Nanobody variants against the PSP1 C-terminal domain of YaaT

The target is the PSP1 C-terminal domain of Bacillus subtilis stage 0 sporulation protein YaaT.

Target sequence: RKVIRVADDRDLLIVEENKQEALSAFDICQKKVIEHGLDMKLVDVEFTFDRNKVIFYFTADGRVDFRELVKDLASIFKTRIELRQI

Starting nanobody, numbered sequentially rather than by an antibody scheme: QVQLVETGGGLVQPGGSLRLSCTASGFTFSSYFMNWVRQAPGKGLEWLSLISNGDGSASYADSVKGRFTISRDNAKNTLYLQMNSLQPDDTAVYFCARNKKGVYTYFPDDMEHWGQGTQVTVSS

This is the structural model for those sequences.
């Protein structure tokens, strides 16, 4: 298990930048969900601290085909896409 | 305890076919997205295919689309990969892998549980 270092001023700037990009990503993903006609509700978006992944949290009552959504999101964000049902 | 056991590997000539099986135990098989992943000698892991936990909708990597077919039999807790038109480049250890419940990912380092793999060798 990795030791997490103490946050400094640069870490706090990175956290704020990640929060702003997550707000933008939420809006982008929500538009793509509508565009693809997917029966799901986006709840939250999170970039990992190191930005190697963006996680989209959603709810859905039934089956959703994520293939085209994930393709679009990967093209836009240029990073790994993970969808988590909550 | 979660177990995934791959079988069906072997030696096959170019153009041949094989059917791999992955027998699952220790969890509710039908509730999970399942994957096939391979590792060629000296290479990294390559995702091949994913099948959904519901109606069995399937996705394929471009490298195998049209030649490989993923399927599942939830009553037998078994995942299958039918491989047709095999070529020497398909030589690899083939793994089945399970995602976390409710998680869609096709990146191998995000998959939660793995089988031990089965060797497929395509050679004349």
């Amino acid at each position: 298990r990795k030791v997490i270092r103490v946050a400094d001023d640069r870490d706090l700037l990175i956290v704020e930048e990640n929060k702003q990009e997550a707000l933008s990503a939420f809006d982008i993903c929500q538009k793509k969900v509508i565009e693809h006609g997917l029966d799901m509700k986006l709840v939250d978006v999170e970039f990992t601290f190191d930005r190697n992944k963006v996680i989209f949290y959603f709810t859905a009552d039934g089956r959703v085909d994520f293939r085209e959504l994930v393709k679009d999101l990967a093209s836009i964000f240029k990073t790994r896409i993970e969808l988590r049902q909550i | 305890q979660v177990q995934l056991v791959e079988t069906g590997g072997g030696l096959v000539q170019p153009g041949g076919s094989l059917r791999l099986s992955c027998t699952a135990s220790g969890f509710t098989f039908s509730s999970y997205f399942m994957n096939w992943v391979r590792q060629a000698p000296g290479k990294g892991l390559e995702w091949l295919s994913l099948i959904s936990n519901g109606d069995g909708s399937a996705s394929y990597a471009d490298s195998v689309k049209g030649r490989f077919t993923i399927s599942r039999d939830n009553a037998k807790n078994t995942l299958y990969l039918q491989m047709n038109s095999l070529q020497p480049d398909d030589t690899a250890v083939y793994f089945c892998a399970r995602n976390k419940k409710g998680v869609y990912t096709y990146f191998p380092d995000d998959m939660e549980h793995w089988g031990q793999g089965t060797q497929v060798t395509v050679s004349s």

All structures and outcomes here are computed predictions, and none comes from an assay.

The first mutant combines D55G in the binder's CDR2 loop with D109E in CDR3. The starting design, our current lead, has no reliable pose, so neither aspartate has assignable contacts. The predicted affinity of the pair trails that of the lead. The mutant's placement is also uncertain, leaving the loss unexplained.

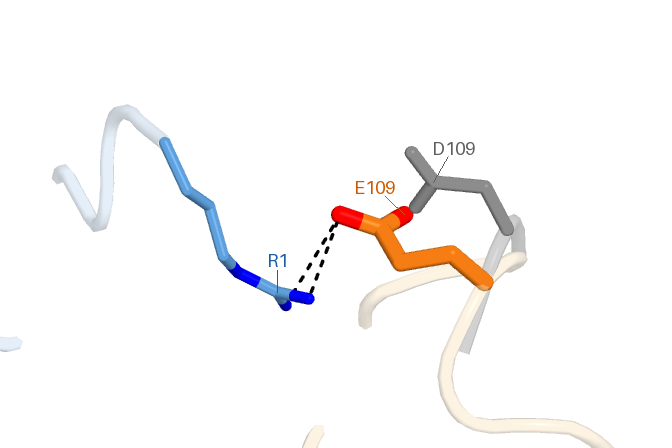
D109E near target R1, with the old binder laid onto the new pose, the old side chain gray, the new one orange and the target residue blue. Throughout, dashed lines are the polar contacts of just the one model drawn; the discussion ignores those that don't recur across predictions.

F107D replaces an aromatic CDR3 residue, its partners unknown, with an acid. I read the prediction as a loss for binding. No dependable pose emerges, though giving up hydrophobic surface is a plausible cost.

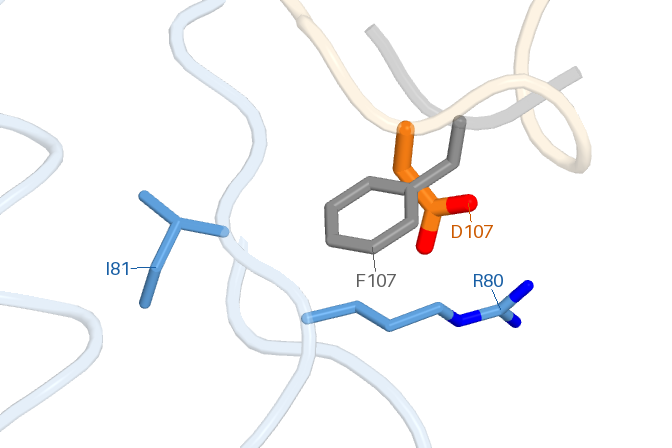
F107D beside target R80 and I81.

S57I in CDR2 and Y106L in CDR3 put aliphatic side chains at two more positions without assignable contacts. With these mutations, predicted binding gets far better, and the mutant becomes the current lead. It docks convincingly, with I57 against target R63, V64 and D65, and L106 against V70 on a target helix. Nonpolar packing from both loops probably settles the pose, but the gain cannot be divided between them.

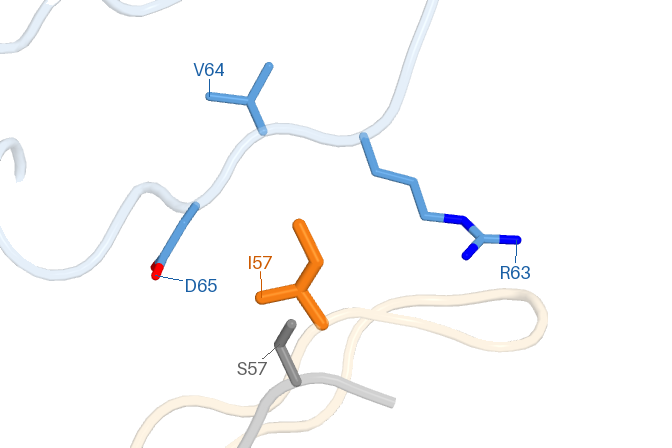
S57I beside target R63, V64 and D65.

D109P removes a binder aspartate that rests against target R80. Its modelled affinity roughly equals that of the lead, which is retained. Proline makes no lasting target contact, and hydrogen bonds disappear from binder S59 to target D65 and from binder Y60 and Y104 to target R67. Binder L106 now reaches R67, which may compensate.

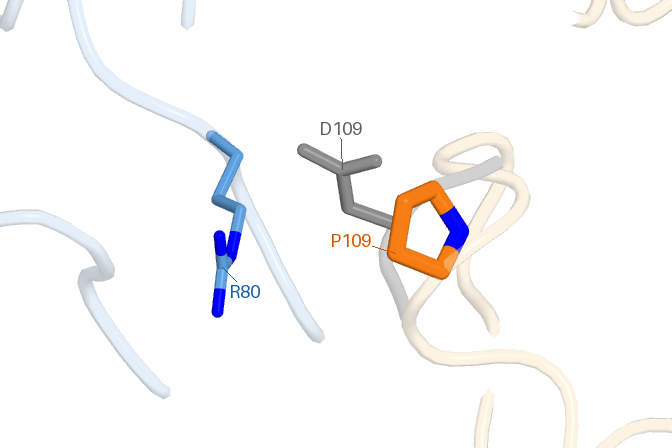
D109P beside target R80.

S59W enlarges a CDR2 serine that hydrogen-bonds to target D65 and lies against R67. As modelled, this is a large loss for binding. The pose becomes unreliable, suggesting that there is too little room here for an indole ring.

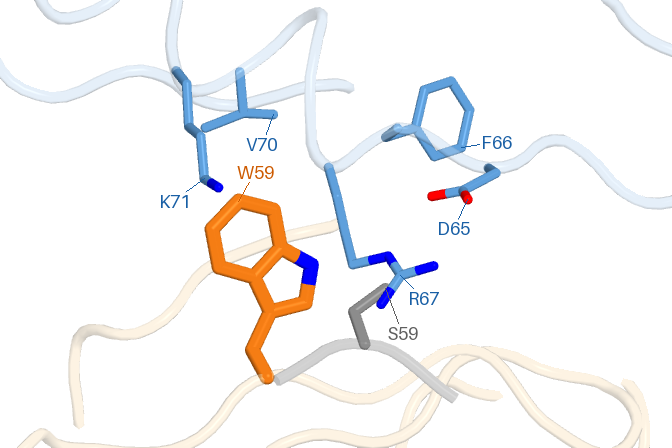
S59W among target D65, F66, R67, V70 and K71.

G56R and I57Q alter neighbours in CDR2, where the glycine grazes target R63 and the isoleucine covers the loop from R63 to D65. When it comes to this pair, predicted binding gets far worse, and no clear pose remains. The arginine may repel R63, and polar glutamine may pack less well than isoleucine, but their effects are not separated.

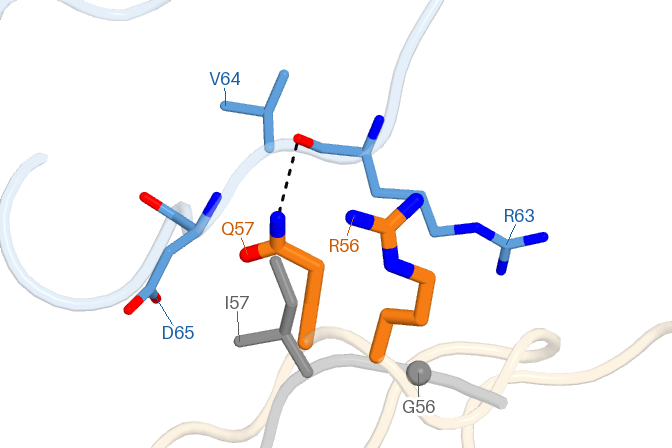
G56R and I57Q beside target R63, V64 and D65.

D110W replaces a CDR3 aspartate that forms salt bridges with target K53 and R80 while sitting near the like-charged E82. The expected affinity falls far behind that of the lead. The binder loses its defined placement, probably because a bulky neutral ring cannot pair with those basic residues.

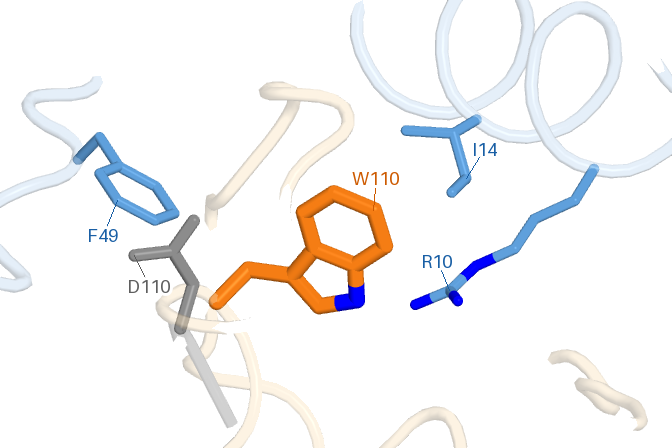
D110W with target R10, I14 and F49, the old binder laid onto the new pose.

I57G strips away the binder side chain lying across target R63, V64 and D65. The way I see the prediction, this is a loss for binding. Glycine only brushes R63. Binder S59 loses its hydrogen bond to target D65 and binder V103 leaves target R84, although binder D109 gains a salt bridge to R80 and binder K100 moves away from the like-charged R84. The isoleucine's packing appears to outweigh these electrostatic benefits.

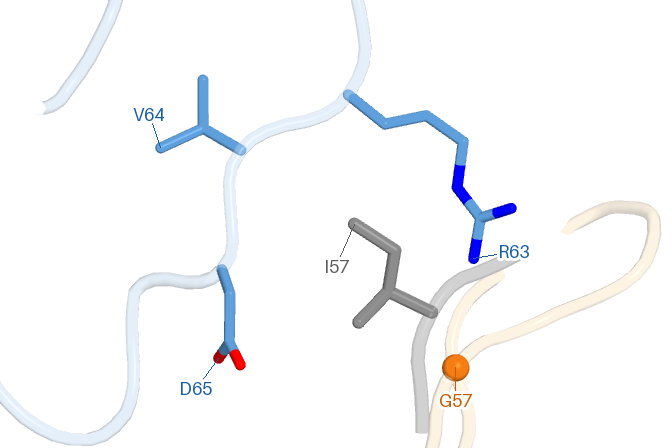
I57G beside target R63, V64 and D65.

D55G, now made alone on the current lead, removes a binder aspartate in marginal contact with target R63. Here, computed binding gets far worse, with no trustworthy pose. So faint a contact does not explain the drop; perhaps another glycine makes CDR2 too flexible.

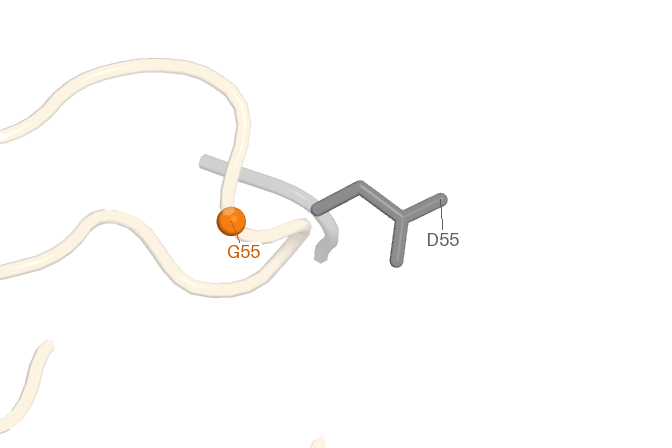
D55G, with the old binder laid onto the new pose and no target residue close enough to draw.

I57M and D110W change both the binder's packing against target R63 to D65 and its salt bridges to K53 and R80. The predicted affinity they confer trails the lead's by a wide margin, and the pose is unresolved. D110W alone does similar damage, so this says little about methionine.

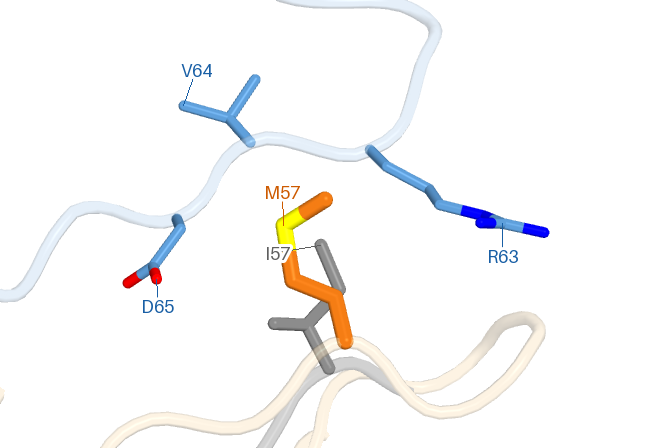
I57M beside target R63, V64 and D65.

N53P changes a CDR2 asparagine that has no persistent target contact. I take the prediction as a gain for binding, and N53P joins S57I and Y106L in the current lead. Proline also stays off the target. Binder L106 picks up target R67, while binder S59 loses its hydrogen bond to D65 and binder F107 leaves V70. These shifts do not clearly explain the gain; proline may restrain CDR2 in a useful shape.

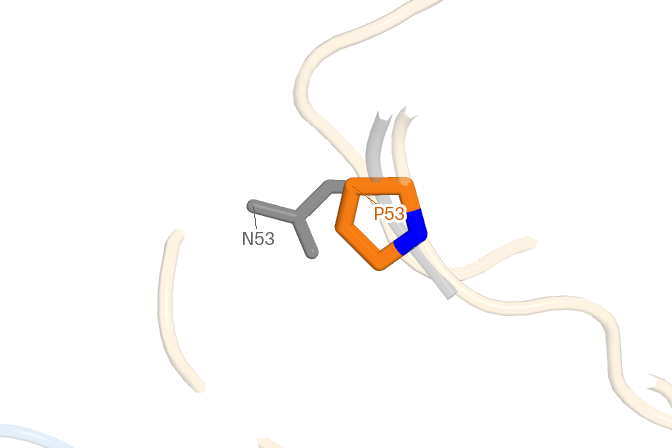
N53P, with no target residue close enough to draw.

P53T and F107E replace that proline and a binder phenylalanine nestled against target R80 and I81. With this pair, modelled binding gets worse. T53 skims target R63, and E107 keeps R80 but loses I81. Binder L106 and D109 lose their packing against target V70 and R80 respectively, and binder Y104 loses its hydrogen bond to the R67 backbone. Both acids tried at position 107 accompany losses, suggesting a need for hydrophobic bulk, though removing proline may contribute here.

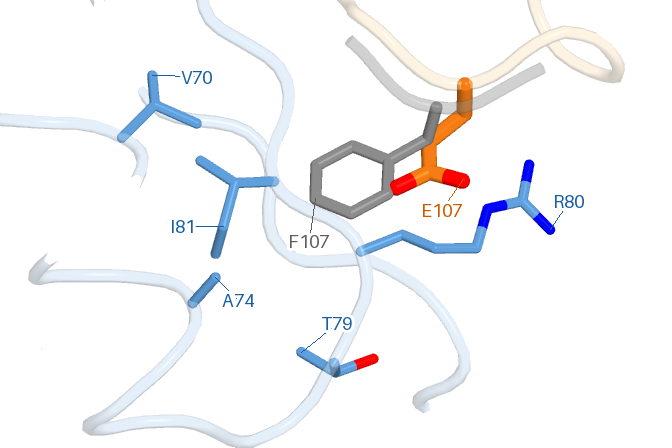
F107E among target V70, A74, T79, R80 and I81.

T105L and D109R alter CDR3, where the threonine lightly touches target I81 and the aspartate, in this lead, forms a salt bridge with R80. The computed result is a large loss for binding, with no credible pose. Repulsion between the new arginine and target R80 could explain why the neutral proline was tolerated earlier and this is not, but crowding by leucine is also possible.

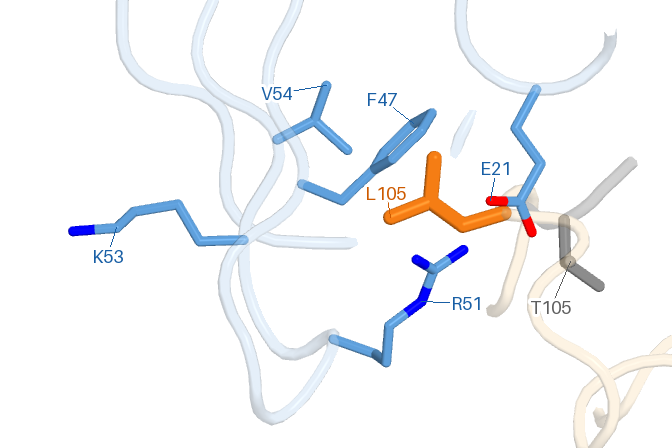
T105L with target E21, F47, R51, K53 and V54, the old binder laid onto the new pose.

P53E and S59E add acids to CDR2, replacing the noncontacting proline and the serine beside target R67. For these mutations, predicted binding gets worse. E53 grazes target R63 and Q85, while E59 meets R67 without forming a salt bridge. Binder F33 and I57 gain contact with target F66 and R67 respectively, and binder K100 moves away from R84, but binder W47 and Y104 lose interactions with R67. Repulsion from target D65 or loss of the proline's restraint could be responsible.

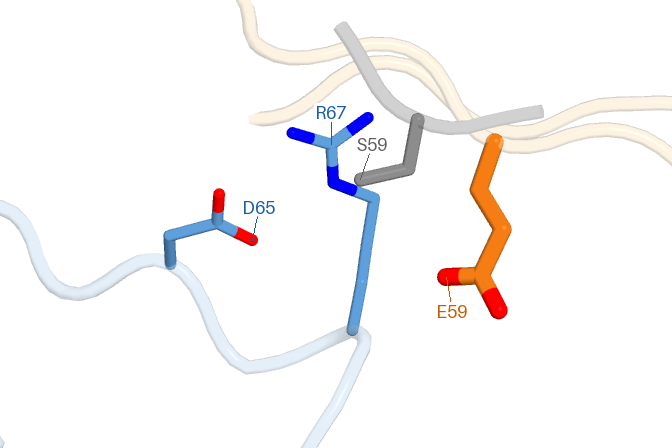
S59E beside target D65 and R67.

L106I reshapes the CDR3 side chain touching target R67 and V70. Its predicted affinity exceeds that of the current lead, and the mutation is kept. I106 holds V70 but leaves R67, and binder Y104 loses its hydrogen bond to the R67 backbone. The contacts alone do not explain the improvement; a beta-branched side chain may fit V70 better or stiffen the loop.

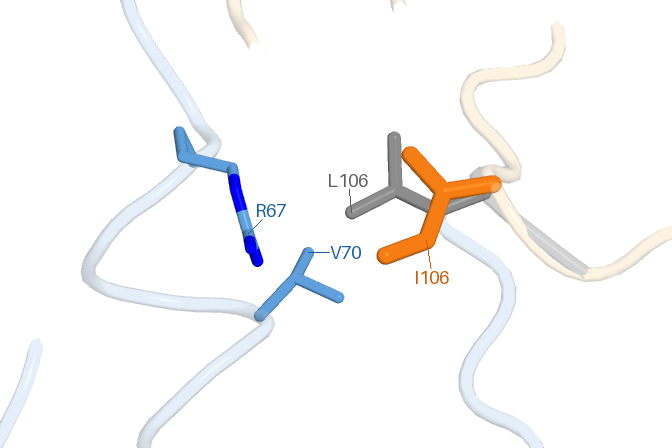
L106I beside target R67 and V70.

This mutant is the best overall, carrying N53P, S57I and Y106I relative to the start. It has a confidently modelled interface and is predicted to bind far better than the starting design.

Final sequence: QVQLVETGGGLVQPGGSLRLSCTASGFTFSSYFMNWVRQAPGKGLEWLSLISPGDGIASYADSVKGRFTISRDNAKNTLYLQMNSLQPDDTAVYFCARNKKGVYTIFPDDMEHWGQGTQVTVSS

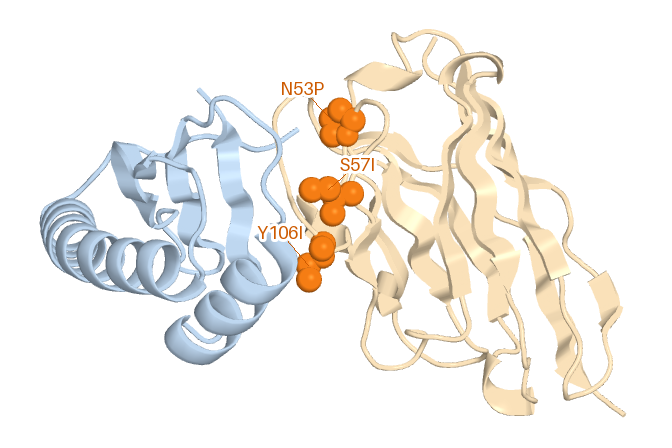
The final complex, with the target pale blue, the binder pale orange and side chains that differ from the start as orange spheres.

The predictions favor a CDR3 that pairs with the target's strand, through backbone hydrogen bonds from binder G102 to Q85 and from Y104 to L83, and covers the nearby hydrophobic surface. Binder Y104 lies against target F66, V70 and L83, isoleucine at 106 meets V70, and aromatic F107 covers R80 and I81. An acid at binder 110 is favored for target K53 and R80, while D109 supports it but seems more replaceable.

In CDR2, the predictions favor proline at 53, aspartate at 55, whose backbone hydrogen-bonds to target R63, a hydrophobic side chain at 57 against R63 and D65, and a small residue at 59. The framework contributes too, with binder W47 and Y60 engaging target R67 and binder D62 forming a salt bridge with K71. The changes to avoid are glycine at binder 55 or 57, tryptophan at 59 or 110, and an acid at 107. Arginine at 56 or 109 also looks unfavorable against this basic surface, though that evidence comes only from paired mutations.